The target is arginine decarboxylase from Candidatus Bathyarchaeota archaeon, possibly a single domain of the protein.

Target sequence: MSGRGGVDRLRLLPKYYLVVSGAALSPVSPLNAFDGALKAAGIHNTNLVAVSSILPRGVVHLELNREELASFFEPGEILFVVQAVRMGREGEYLSAGLMWGEGVTSNGLVVEHTSSREGPSREELEEVRREVVEALRSKFQEGVRIRGIRTKEPRFKVAEVLVPEGMYGCALVALILC

Starting minibinder sequence: LKKEGITKEELEELLKKYLEPDGFYFYVYDDRVYIYDPDDNGWLFDLDEDAVDFIERHLEEKAKQ

The two are predicted to dock like this:
Amino acid sequence: MSGRGGVDRLRLLPKYYLVVSGAALSPVSPLNAFDGALKAAGIHNTNLVAVSSILPRGVVHLELNREELASFFEPGEILFVVQAVRMGREGEYLSAGLMWGEGVTSNGLVVEHTSSREGPSREELEEVRREVVEALRSKFQEGVRIRGIRTKEPRFKVAEVLVPEGMYGCALVALILC
Amino acid sequence: LKKEGITKEELEELLKKYLEPDGFYFYVYDDRVYIYDPDDNGWLFDLDEDAVDFIERHLEEKAKQ
Repeated sequence: MSGRGGVDRLRLLPKYYLVVSGAALSPVSPLNAFDGALKAAGIHNTNLVAVSSILPRGVVHLELNREELASFFEPGEILFVVQAVRMGREGEYLSAGLMWGEGVTSNGLVVEHTSSREGPSREELEEVRREVVEALRSKFQEGVRIRGIRTKEPRFKVAEVLVPEGMYGCALVALILC
Repeated sequence: LKKEGITKEELEELLKKYLEPDGFYFYVYDDRVYIYDPDDNGWLFDLDEDAVDFIERHLEEKAKQ
């Protein structure tokens, strides 16, 4: 089967990706807020395996509506994800974001950024949102420079939550490779 | 559409005319353009021809439907 130039090895090379996001609050614990954020994102009954930052060449973005997503994964399925997750407590404004760009002739890239700001004014909420997106851009630009790759126009997704008194919160964005 | 030398006001007019009717929203701040689609997916551009190119790509995509 394989020729002289090849080693026959197992390859887990995804052909698709999805991007999901969620945020939630819990009076009980940060981990329960995380469970709620996963539920809001539609993946609360799956197992997540973190991967770092690479989109396979030629990978196809699946843009599923809520109904399609609800039945897309089997309970207990193992999902490989690039994720941004931020948990926190009362008084914090939590943000988690991903930025990704599909490769033009190579692999693409995914970057993540999270932040927390205590006691923000209303004006500061807008500032934090912009800061997260700018940080994602800076990380993305550096990542493509280091790798010497070109990508299609990058996209981003940000999840956020302001955590009220007596609560814990979580914001997350996940890029799922499958 | 005008690309070279586009001003903040001119780009805002294009965004309002060609993207907002399709449910997009945007912010222009400090020579940055933040564009969001109806599902809150976002793009970040400088205030330049790349943002206009995005609008043109949207219009081309819409015309295929």

All structures and binding effects described here are computational predictions rather than measurements.

## Trial 1: E12I, Y34L, W43T and D48L

Made together, the binder replacements E12I, Y34L, W43T and D48L have a positive predicted effect. In the binder's second strand, Y34 lies against target R130 and V133 and hydrogen bonds to E134, whereas L34 rests on the hydrophobic V133 and F156. In the third strand, W43 leans on target R155, while the smaller T43 only grazes the stretch from E153 to F156. The helical positions 12 and 48 make no lasting target contact before or after.

Elsewhere, binder N41 gains a hydrogen bond to target K157, and binder L44 leaves V133 but forms a backbone hydrogen bond with P154. Binder D50 approaches the similarly charged target E153. Closer pairing of binder and target strands may explain the gain, although no single replacement can be credited. This design becomes the baseline.

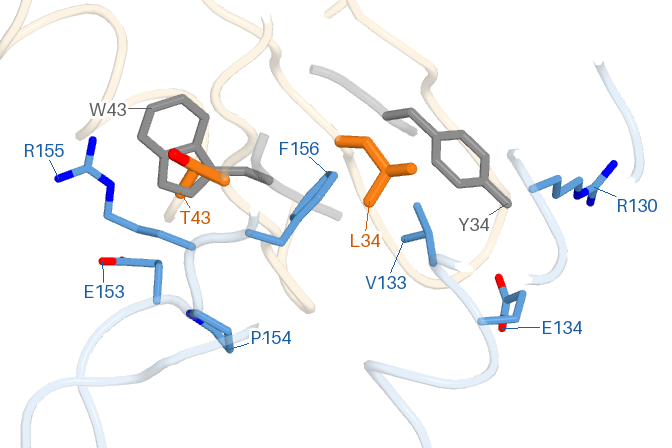
Y34L and W43T beside target R130, V133, E134 and E153 to F156, with old side chains in gray, new ones in orange and target residues in blue. In every panel, a dashed line is a polar contact in that particular model; the description keeps to bonds found in a majority of the models.

## Trial 2: R32K

The binder loop replacement R32K underperforms the baseline by a wide margin in silico. R32 forms a salt bridge with target E134 and lies against R137 despite their shared charge, but the lysine variant cannot be placed reliably on the target. Since lysine keeps the positive charge, the missing feature may be arginine's flat, hydrogen-bonding guanidinium group.

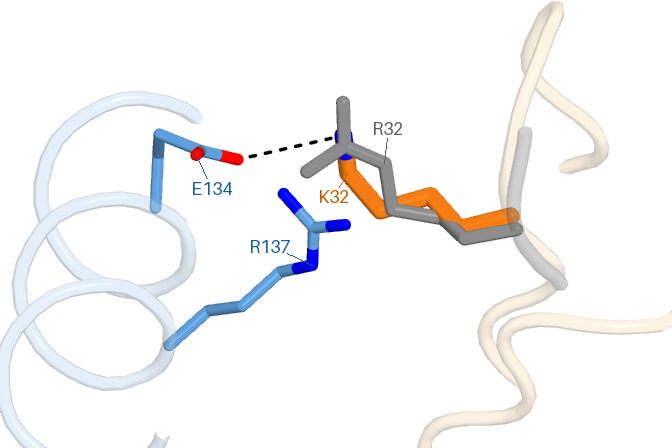
R32K with target E134 and R137.

## Trial 3: G42F

For G42F, in the binder's third strand, the predicted effect is strongly negative. G42 hydrogen bonds to target F156, backbone to backbone, and the variant yields no dependable complex. Such close pairing plausibly leaves too little room for a phenyl ring.

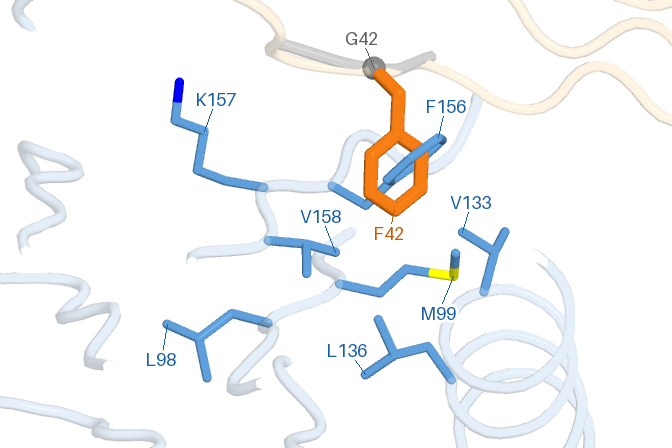
G42F superimposed on the baseline pose, with target L98, M99, V133, L136 and F156 to V158.

## Trial 4: Y29N

Y29N performs about as well as the baseline in silico. In a binder loop, Y29 rests on target R130, a contact that the shorter asparagine does not maintain. Binder Y27 now lies against R130 instead, which may compensate. The replacement is not carried forward.

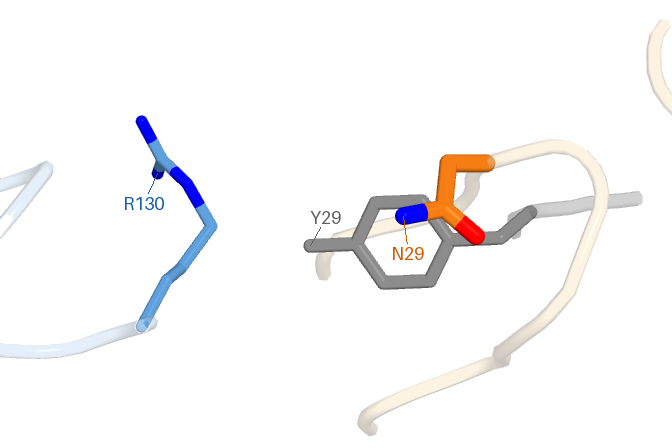
Y29N with target R130.

## Trial 5: L34W

The predicted effect of L34W is negative. Binder L34 touches target V133 and F156, while tryptophan keeps V133 but trades F156 for R130 and E134. This resembles the placement of the original tyrosine, suggesting that large aromatics here lie along the target helix, whereas leucine fits between that helix and the neighbouring strand.

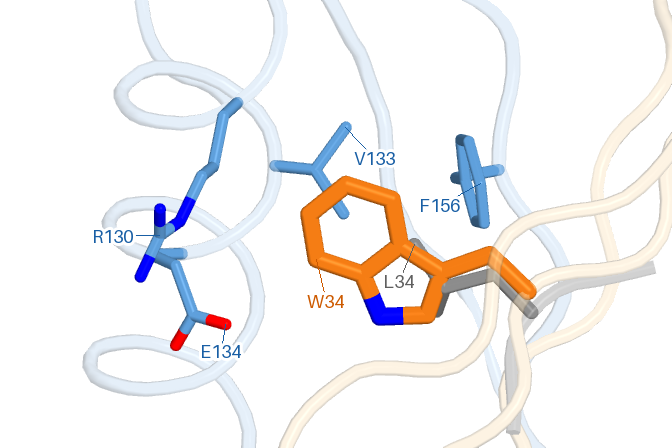
L34W with target R130, V133, E134 and F156.

## Trial 6: V33T, L34N, T43W and L48D

A variant combining V33T, L34N, T43W and L48D underperforms severely in silico. Its position on the target is uncertain, so new contacts cannot be assigned. Binder V33 and L48 have no persistent target contact in the baseline, and T43W and L48D restore starting residues. Placing a polar asparagine where L34 meets target V133 and F156 is a plausible cause, but it is not tested alone.

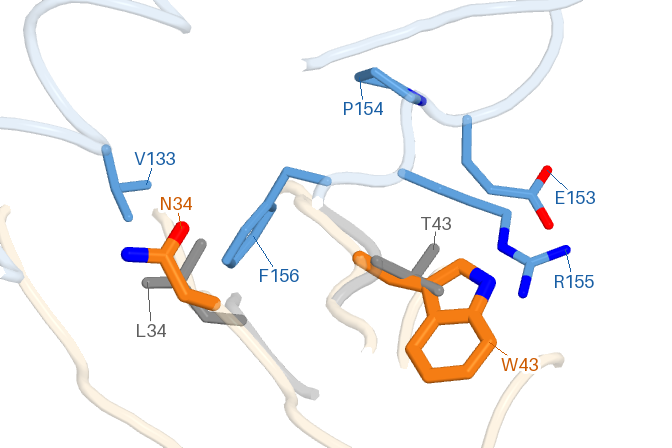
L34N and T43W with target V133 and E153 to F156.

## Trial 7: Y29F

Y29F has a strongly negative predicted effect. Phenylalanine retains the ring that binder Y29 lays against target R130, yet no reliable binding pose emerges. Only the hydroxyl is removed, and asparagine is tolerated without touching R130, so the contacts do not explain the result.

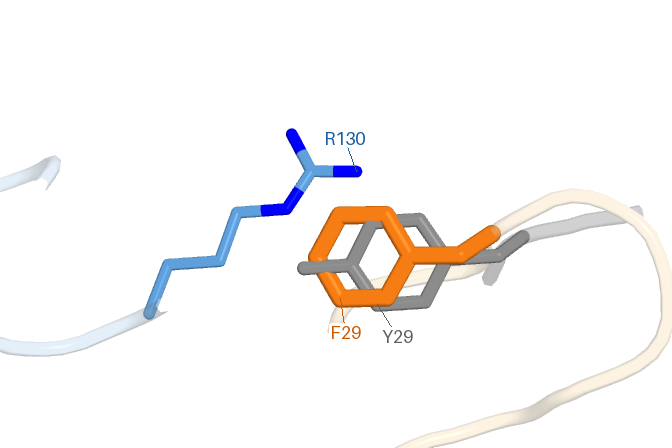
Y29F superimposed on the baseline pose, with target R130.

## Trial 8: T43V

With T43V, the predicted effect is neutral. The similarly shaped valine settles against target E153, which threonine merely brushes, and binder D50 no longer sits near that residue. The threonine hydroxyl therefore appears dispensable, but the baseline keeps T43.

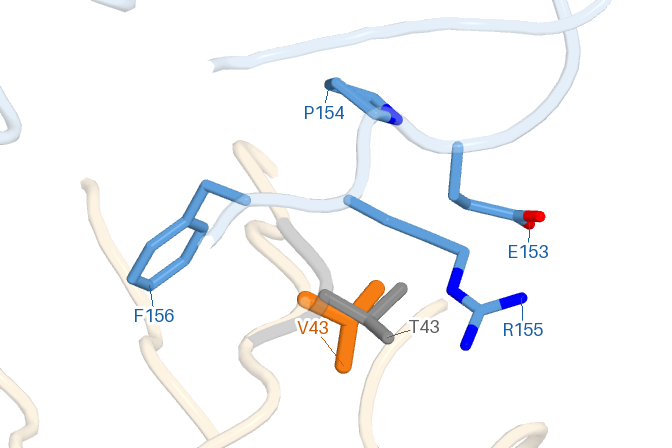
T43V with target E153, P154, R155 and F156.

## Trial 9: Y29W

In silico, Y29W greatly underperforms the baseline. The contact of binder Y29 with target R130 gives way to a complex too uncertain to interpret. Bulk alone cannot account for this, since the smaller phenylalanine also fares badly. Tyrosine and asparagine both end in polar groups, which this loop may prefer.

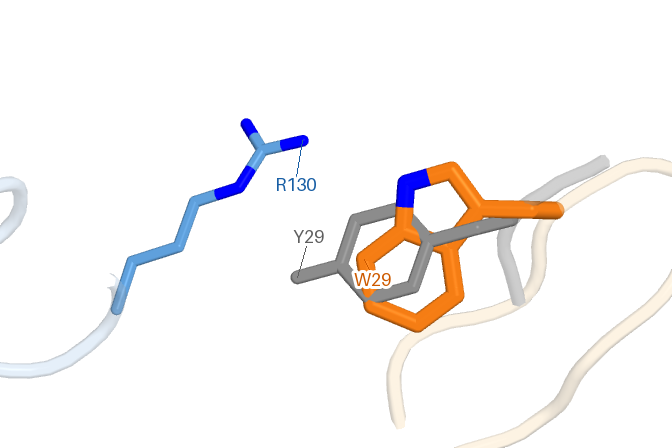
Y29W superimposed on the baseline pose, with target R130.

## Trial 10: Y36F, D40A, L44W and D50N

The joint predicted effect of Y36F, D40A, L44W and D50N is sharply negative. In the baseline, binder Y36 rests on target F156, D40 skims K157, and D50 is near E153. Binder L44 contacts target R137 and F156 and bonds to the P154 backbone. The variant has no well-defined pose. Tryptophan might crowd the site that L44 occupies, though any of the replacements could contribute.

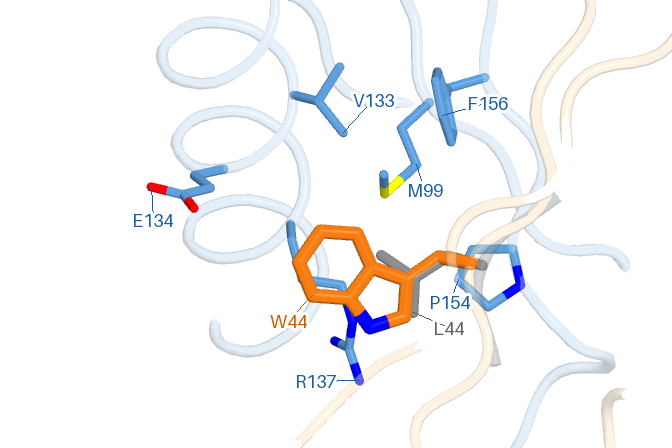
L44W with target M99, V133, E134, R137, P154 and F156.

## Trial 11: Y27K

Y27K, in the binder's first strand, outperforms the baseline in silico. Tyrosine hardly reaches target E126, whereas the flexible, positively charged lysine forms a salt bridge with it. Binder D31 also gains a salt bridge and a backbone hydrogen bond with target R137. Better charge pairing along the target helix probably underlies the improvement, and K27 enters the baseline.

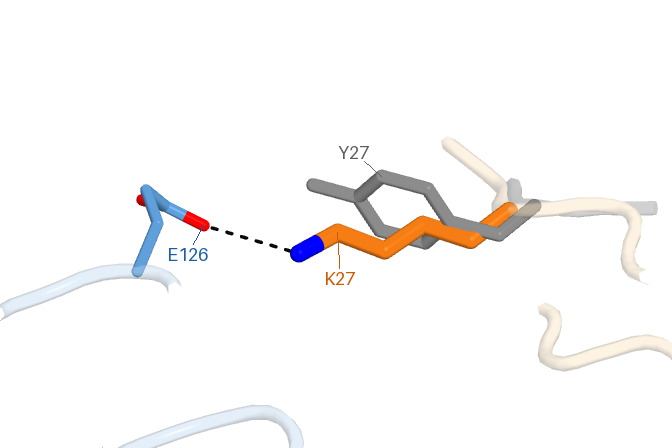
Y27K with target E126.

## Trial 12: R32Y

The predicted effect of R32Y is positive. Binder R32 pairs with target E134 at the cost of bringing a positive charge close to R137. Tyrosine hydrogen bonds to E134 and lies against both residues without that repulsion. Together with R32K, this suggests that the site favors a flat hydrogen-bond donor and does not need a charge. Y32 is carried forward.

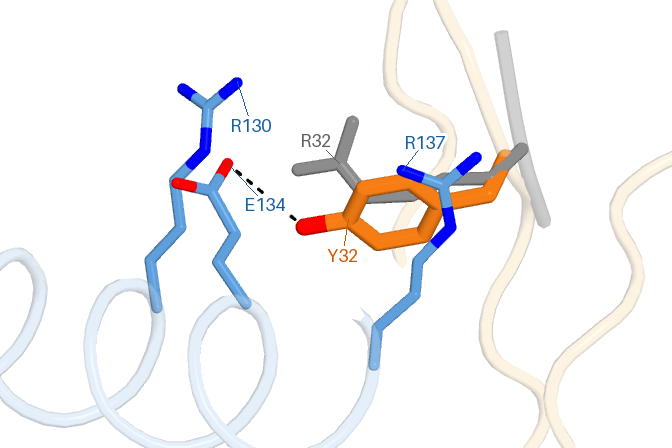
R32Y with target R130, E134 and R137.

## Trial 13: Y36K, D40S, F45Y and R57K

Together, Y36K, D40S, F45Y and R57K underperform heavily in silico. In the baseline, binder Y36 contacts target F156 and D40 lightly touches K157, while binder F45 rests on target E153 and R57, in the second helix, forms a salt bridge with it. The variant cannot be positioned with confidence. Loss of the ring at 36 or disturbance around E153 could be responsible, but these cannot be separated.

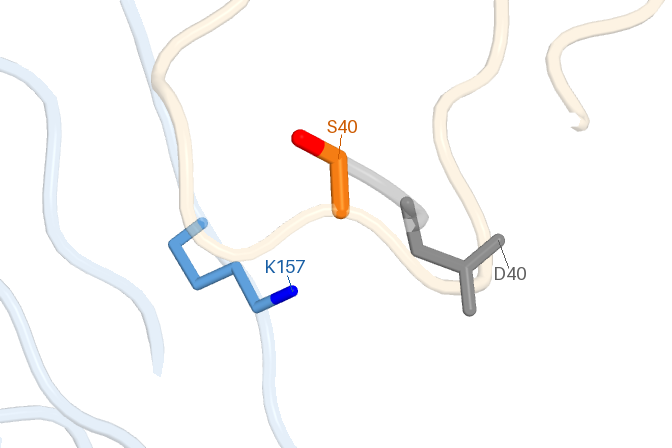
D40S superimposed on the baseline pose, with target K157.

## Trial 14: D46Y

D46Y roughly matches the baseline in silico. In a binder loop, D46 forms a salt bridge with target R137, while tyrosine lies against R137 and hydrogen bonds to it and to Q141. Meanwhile, binder Y32 loses its packing against target E134, and L44 its contact with M99. Gains and losses appear to cancel, and D46 stays.

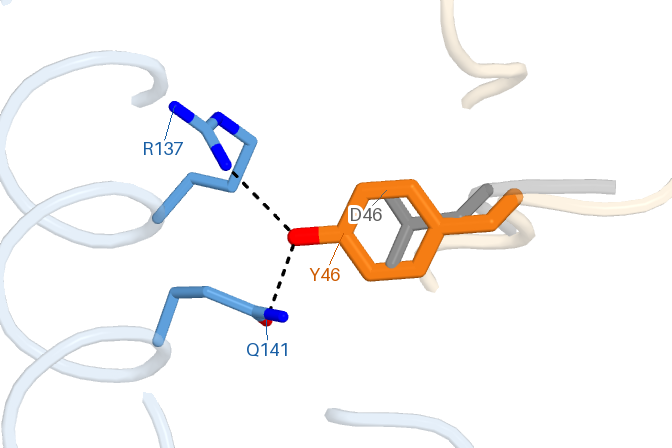
D46Y with target R137 and Q141.

## Trial 15: Y36R

For Y36R, in the binder's second strand, the predicted effect is negative. Arginine preserves the tyrosine's contact with target F156 but brings a positive charge near target R129, and binder K27 loses its salt bridge with E126. Repulsion and the lost pairing probably both contribute, so Y36 is retained.

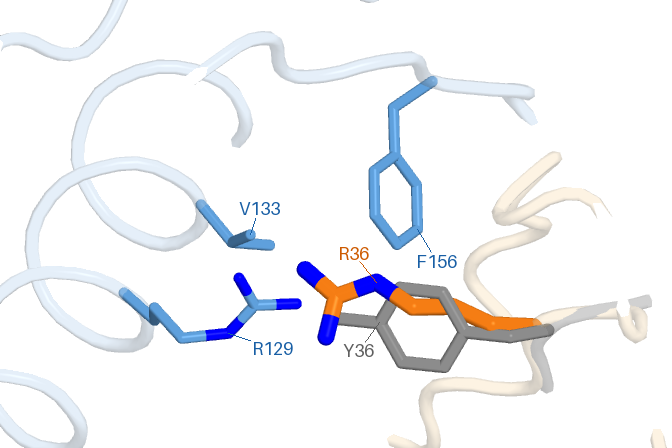
Y36R with target R129, V133 and F156.

## The final design and the target's preferences

The best design is that of trial 12, which carries E12I, Y27K, R32Y, Y34L, W43T and D48L. It greatly outperforms the starting design in silico, and its interface is predicted with confidence.

Final sequence: LKKEGITKEELIELLKKYLEPDGFYFKVYDDYVLIYDPDDNGTLFDLLEDAVDFIERHLEEKAKQ

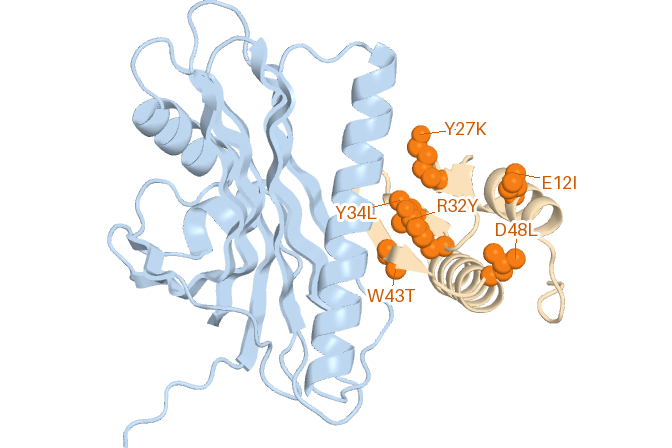
The final complex, with the target in pale blue, the binder in pale orange and side chains that differ from the start as orange spheres.

The predictions favor a binder that pairs with the target backbone from P154 to K157, here through D39, G42 and L44, with glycine at the close approach to F156. Around target V133 and F156, they favor leucine at binder position 34 and tyrosine at 36, with L44 also reaching M99 and R137. Along the target helix, they favor lysine at 27 opposite E126, tyrosine at 32 across E134 and R137, and aspartate or tyrosine at 46 facing R137. Position 29 accepts tyrosine or asparagine, and 43 accepts threonine or valine. Binder F45 and R57 engage target E153, although neither is tested alone.

The predictions disfavor a bulky ring at 42, tryptophan at 34, phenylalanine or tryptophan at 29, lysine at 32, and a positive charge at 36, near target R129.